# Shaping a nanobody against a sulfur carrier protein

A phenylalanine on a strand, just ahead of a tail ending in two glycines, marks this site on the target, the molybdopterin synthase sulfur carrier subunit from Pseudomonadota. None of these binders has been made or tested, and all structures and outcomes are computed.

Target sequence: MTSAAEPSTAAVTVLFFARLREELPQPRLHWPWSEAGTVNELRRDIAAQGNDWAALTEDLLVAVNQEMAGPEQTVKPGDEVAFFPPVTGG

Starting nanobody: DVQLVESGGGLVQPGGSLRLSCAASESLFSLGDMAWYRQGPGEQRELVAVITLDGTTYYADSVKGRFTISRDNAKNMVYLLMSNLRPEDTAVYYCNRLDAEPWGQGTQVTVSS

Numbering is sequential along each chain, with no antibody scheme. In the starting design, the first running best, binder Val50, Tyr58 and Leu98 surround that phenylalanine, Phe84. Binder Asp33, Asp99 and Lys64 form salt bridges with target Arg21, Arg19 and Glu67, respectively. Each mutant makes its replacements in the running best nanobody and takes over only if it scores above it.

## 1. What does Asp33→Ser/Tyr59→Lys/Asp99→Ser do?

This mutant scores below the starting design. The binder shifts to another pose, losing both salt bridges to the target's arginines and a backbone hydrogen bond to target Met68. Neutral serines probably cannot hold the arginines as the acids do.

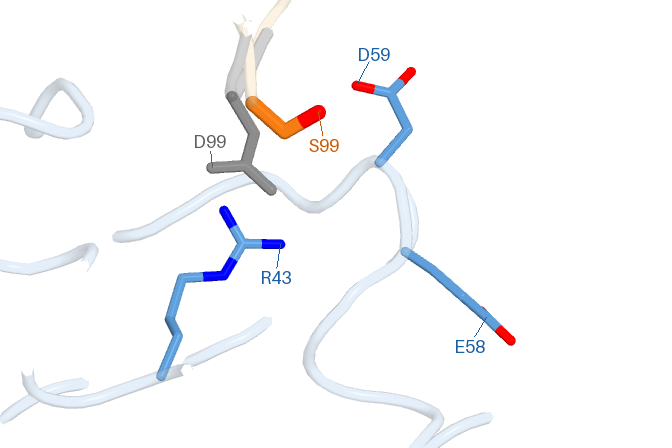
Asp99→Ser, with the old binder laid onto the new pose, shows the old side chain in gray, the new in orange, and target Arg43, Glu58 and Asp59 in blue. Each close-up shows one of several predicted models, with close polar atoms joined by dashes; the text goes by what most predictions agree on, which may be fewer bonds.

## 2. How does Leu28→Ile/Asp33→Trp/Thr56→Gly fare?

It is predicted to be very damaging, and no reliable pose emerges. Bulky tryptophan cannot keep the salt bridge to target Arg21, though the other replacements may share the blame.

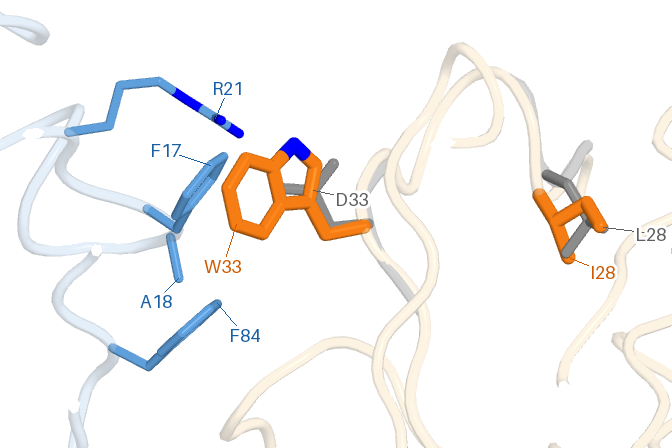
Asp33→Trp/Leu28→Ile is overlaid on the earlier pose, with target Phe17 and Arg21.

## 3. What comes of Leu98→His/Asp99→Asn/Glu101→Asn?

The calculation strongly disfavors it and cannot place the binder with confidence. Plausible costs are a more polar neighbor for target Phe84 and the loss of the charge facing target Arg19.

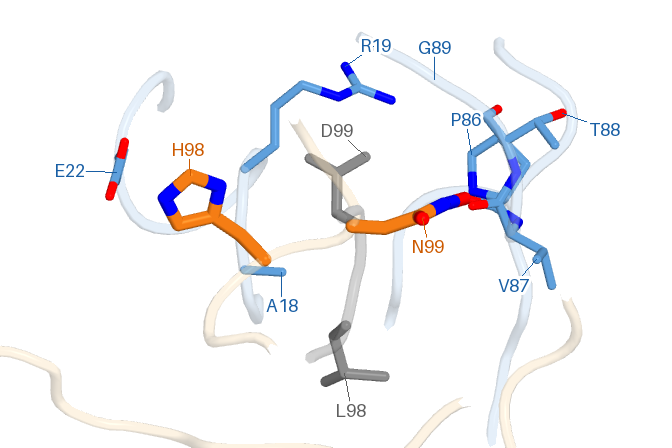
Asp99→Asn/Leu98→His appears with target Ala18, Arg19 and Thr88.

## 4. What about Val50→Ile/Tyr59→Pro?

This mutant scores above the starting design and becomes the running best. Isoleucine, one carbon larger, reaches target Met68 while staying against Phe84. Proline keeps the backbone hydrogen bond to Met68 and may stiffen this stretch of the binder. Either could account for the gain, which comes although binder Tyr58 leaves target Phe17.

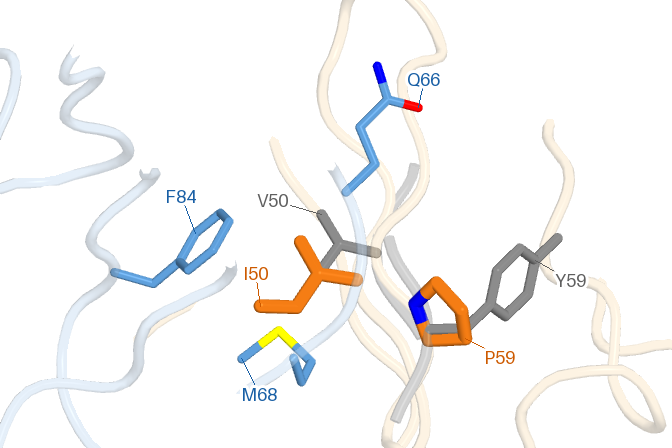
Tyr59→Pro/Val50→Ile is shown with target Gln66, Met68 and Phe84.

## 5. Where does Asp33→Glu/Thr52→Ile/Tyr58→Phe land?

It is predicted to be advantageous and is carried forward. Binder Glu33 lies against target Phe17, giving up aspartate's bonds to Arg21 and the Ala18 backbone, while binder Phe58 loses target Ala82. Binder Ile52 may suit the Phe17 ring better than polar threonine does, but its effect is not isolated.

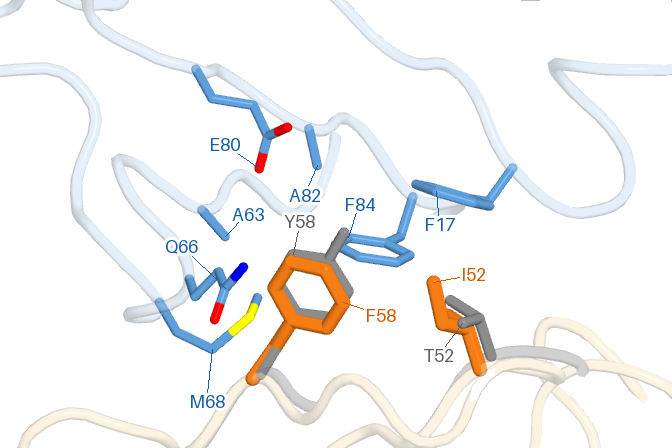
Tyr58→Phe/Thr52→Ile appears with target Phe17, Ala82 and Phe84.

## 6. What happens with Phe58→Asp/Glu101→His?

The mutant scores far below the running best, with no dependable pose. Binder Phe58 normally covers target Ala63, Gln66, Met68 and Phe84, a mostly nonpolar patch where a small acid is probably costly to bury.

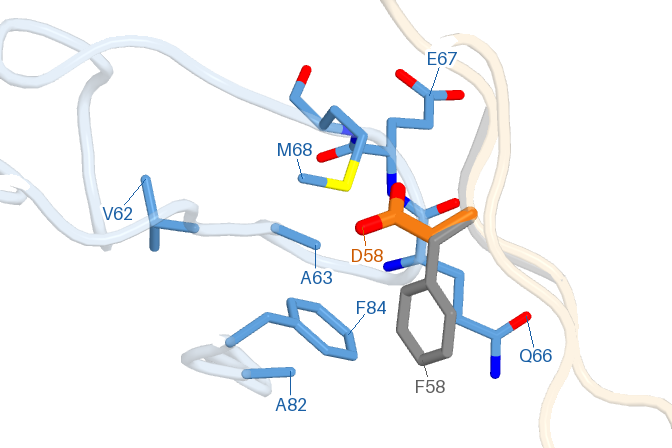
Phe58→Asp is overlaid on the earlier pose, with target Ala63, Met68 and Phe84.

## 7. How does Glu33→Asp/Ile52→Thr/Leu98→Phe compare?

It is disfavored by the calculation. Binder Asp33 regains its bonds to target Ala18 and Arg21, evidently not enough for a net gain. Binder Phe98 meets target Ala18, Phe84 and Pro85 just as leucine does, while binder Leu47 loses target Leu61.

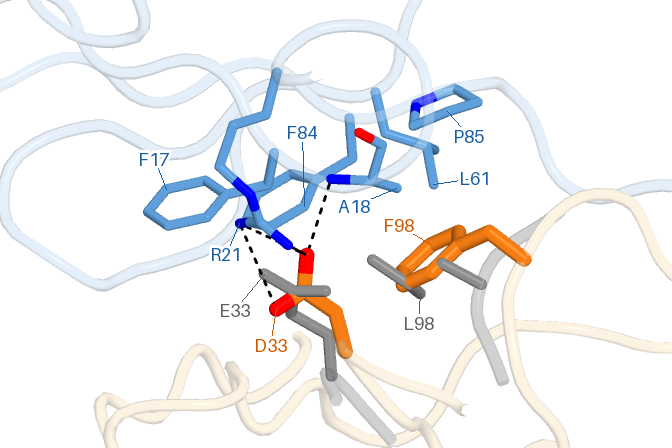
Leu98→Phe/Glu33→Asp is drawn with target Ala18, Arg21 and Phe84.

## 8. What is the effect of Leu53→Ser/Leu98→Phe?

The pair is predicted to be harmful. Binder position 53 has no lasting contact with the target in either form, and Phe98 keeps leucine's partners. Binder Leu47 again parts from target Leu61, so the larger ring may disturb nearby packing in this setting.

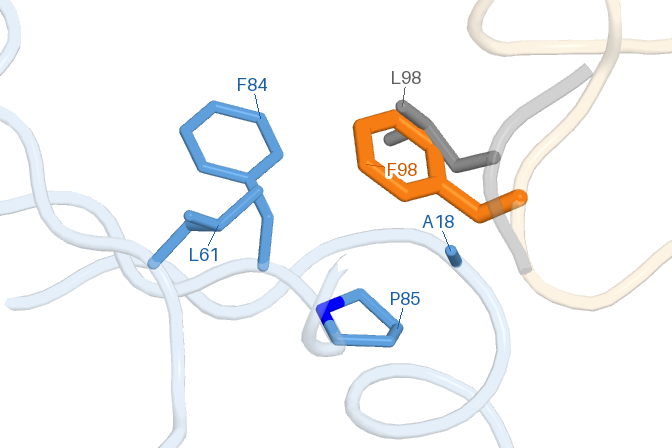
Leu98→Phe appears with target Leu61, Phe84 and Pro85.

## 9. What does Phe58→Tyr/Asp99→Glu do?

It is predicted to be tolerated, scoring about level with the running best, which stays. Binder Tyr58 adds target Ala82, and the longer Glu99 keeps the salt bridge while lying along target Arg19 and Thr88. Extra contacts alone bring no clear gain.

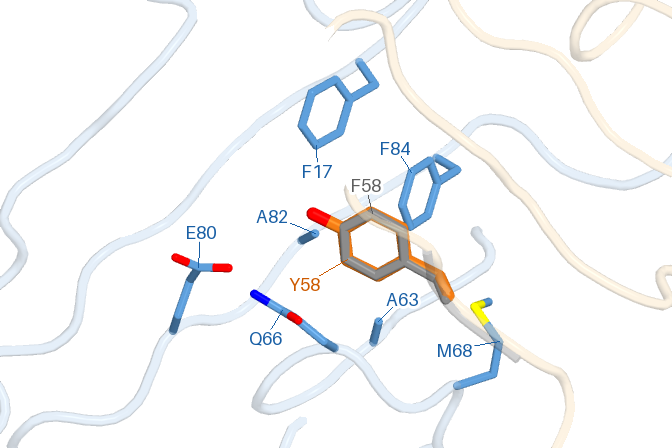
Phe58→Tyr is shown with target Ala63, Ala82 and Phe84.

## 10. How does Phe58→Trp/Pro59→Val/Leu98→Trp fare?

It scores far below the running best. The tryptophans touch more of the target, but the backbone hydrogen bond to target Met68 and the salt bridge to Arg19 disappear, and binder Leu47 loses target Leu61 and Met68. The big rings may wedge the surfaces apart.

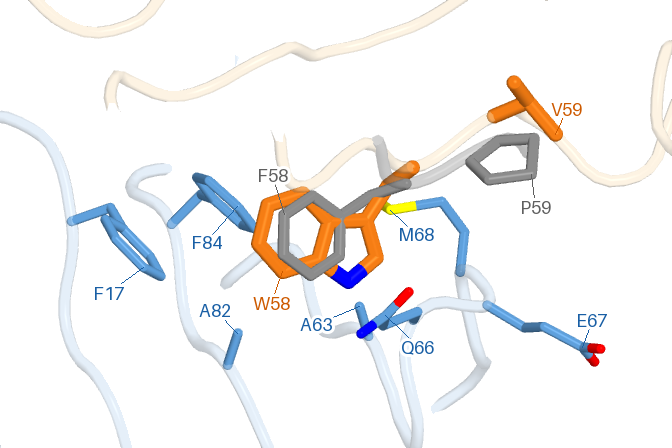
Phe58→Trp/Pro59→Val appears with target Glu67, Met68 and Phe84.

## 11. What comes of Thr57→Arg/Phe58→His/Ala100→Gln?

This mutant is predicted to be very harmful, and its placement is uncertain. Binder Thr57 and Ala100 only graze the target beforehand, so suspicion falls on polar histidine in the nonpolar patch, though the other two replacements also add bulk.

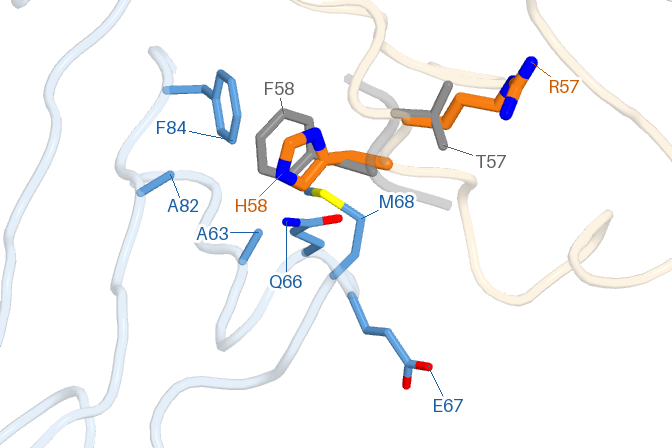
Phe58→His/Thr57→Arg is drawn with target Gln66, Met68 and Phe84.

## 12. What about Glu33→Lys/Thr57→Ser/Phe58→Met?

It is strongly disfavored by the calculation, leaving no trustworthy pose. Lysine would bring a positive charge near target Arg21, and flexible methionine lacks the flat ring that rests against target Phe84. Both may contribute.

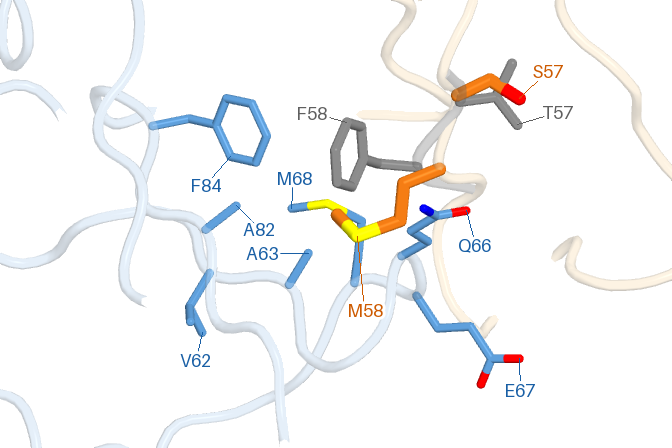
Phe58→Met/Thr57→Ser is overlaid on the earlier pose, with target Gln66, Met68 and Phe84.

## 13. Where does Thr56→Gly/Phe58→Tyr/Asp99→Glu land?

It scores below the running best. The last two replacements are harmless together in mutant 9, which points to glycine. It removes threonine's contact with target Gln66 and may loosen the loop; binder Leu47 also loses target Leu61.

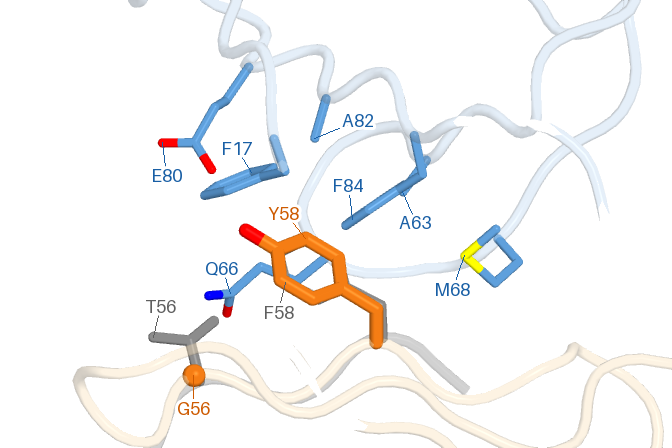
Phe58→Tyr/Thr56→Gly appears with target Gln66, Ala82 and Phe84.

## 14. What happens with Glu33→Asp/Leu98→Phe?

The pair is predicted to be damaging. The shorter acid bonds to target Ala18 and Arg21 but leaves Phe17, and binder Phe98 finds no new partner. Binder Lys64 and Asp99 also lose their packing against target Glu67 and Pro85, suggesting a looser fit.

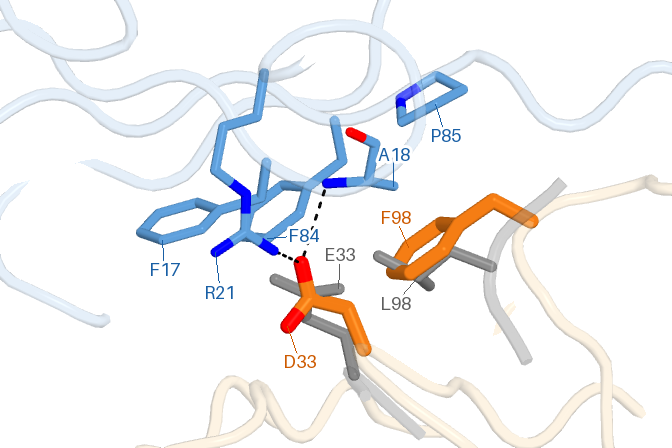
Leu98→Phe/Glu33→Asp is shown with target Phe17, Arg21 and Phe84.

## 15. How does Phe58→Tyr/Leu98→Phe/Asp99→Glu compare?

It is predicted to be helpful and becomes the running best. Binder Tyr58 and Glu99 repeat their contacts from mutant 9, and binder Arg45 gains target Gly90. Only Phe98 separates the two mutants, so it helps here, although mutants 7, 8 and 14 carry it and fall short. Its value seems to depend on the accompanying residues, for reasons its unchanged partners do not reveal.

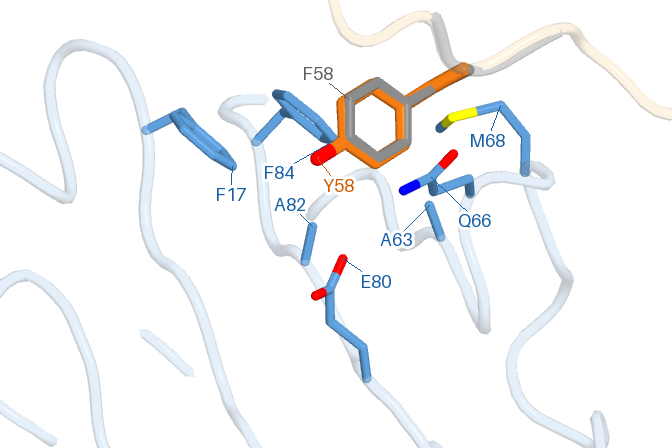
Phe58→Tyr is drawn with target Met68, Ala82 and Phe84.

## 16. What is the effect of Glu33→Asp/Phe98→Leu/Glu99→Asp?

The mutant scores far below the running best. Both designs form salt bridges to target Arg19 and Arg21, but the smaller side chains pack less widely: binder position 33 loses target Phe17, 98 loses Pro85, and 99 loses Thr88 and its packing along Arg19. Reach appears to matter as well as charge.

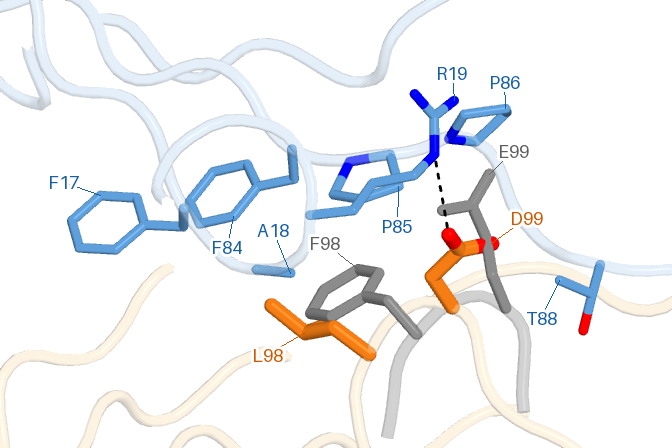
Glu99→Asp/Phe98→Leu appears with target Arg19, Pro85 and Thr88.

## 17. What does Glu33→Arg/Ile50→Met/Tyr58→Ile do?

It is predicted to be severely damaging and yields no convincing pose. Arginine may repel target Arg21, and branched isoleucine probably cannot cover the patch that the tyrosine ring spans. Methionine's share is unknown.

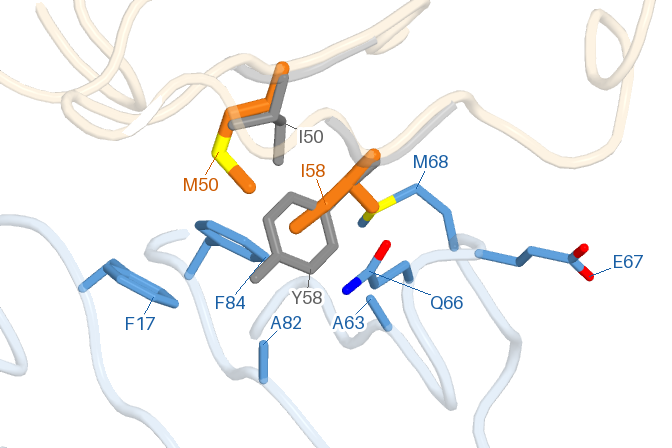
Tyr58→Ile/Ile50→Met is overlaid on the earlier pose, with target Met68 and Phe84.

## 18. How does Glu33→Tyr/Ile50→Met/Glu99→Tyr fare?

The calculation heavily disfavors it, and the pose is unresolved. Uncharged tyrosines displace the acids paired with target Arg21 and Arg19, a likely cause, though methionine may also matter.

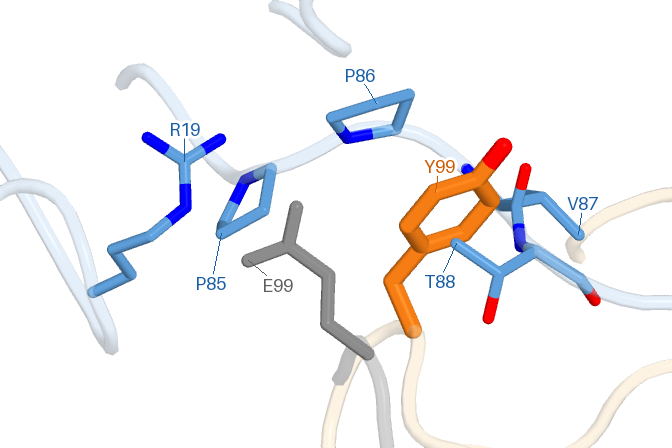
Glu99→Tyr is overlaid on the earlier pose, with target Arg19, Pro85 and Thr88.

## 19. What comes of Ile50→Val/Glu99→Gly?

It is predicted to be very harmful. Valine keeps target Phe84 but no longer reaches Met68. Glycine gives up target Arg19 and Pro85 and merely brushes Thr88, while binder Arg45 loses target Gly90. Lost charge and lost packing probably add up.

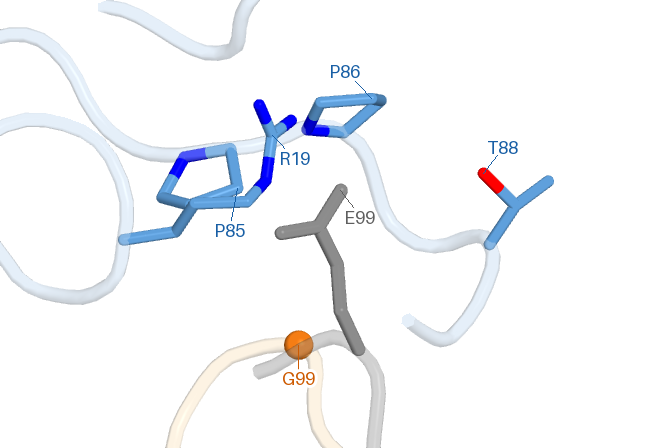
Glu99→Gly is shown with target Arg19, Pro85 and Thr88.

## What does this target want from a binder?

The overall best is mutant 15, which scores far above the start and has a confidently predicted interface. It carries Asp33→Glu/Val50→Ile/Thr52→Ile/Tyr59→Pro/Leu98→Phe/Asp99→Glu.

Final sequence: DVQLVESGGGLVQPGGSLRLSCAASESLFSLGEMAWYRQGPGEQRELVAIIILDGTTYPADSVKGRFTISRDNAKNMVYLLMSNLRPEDTAVYYCNRFEAEPWGQGTQVTVSS

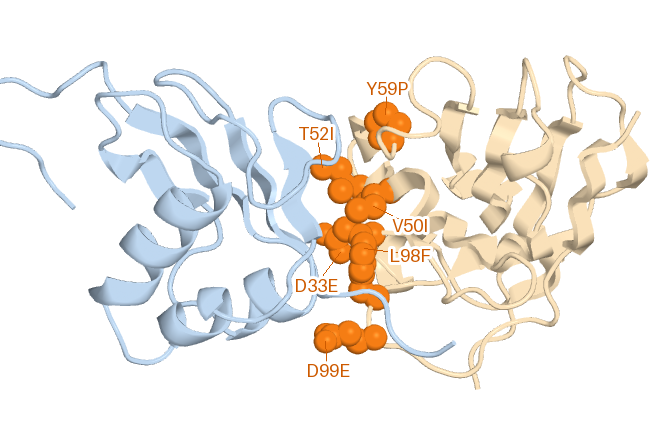
The final complex shows the target in pale blue and the binder in pale orange, with side chains that differ from the start as orange spheres.

The predictions favor a nonpolar core flanked by acids. Binder Ile50, Tyr58 and Phe98 gather around target Phe84, with Ile52 against target Phe17. Binder Glu33 and Glu99 pair with target Arg21 and Arg19 and are long enough to pack as well. Position 58 suits tyrosine or phenylalanine, while Phe98 is favored only in the company of Tyr58 and Glu99. At the edge, binder Pro59 keeps the backbone hydrogen bond to target Met68, and binder Thr56 rests on target Gln66.

The predictions disfavor mutants with neutral or positive residues at binder position 33, no acid at 99, glycine at 56, histidine or nonaromatic residues at 58, or tryptophans at both 58 and 98. Every mutant combines replacements, so these preferences are best read as applying to combinations.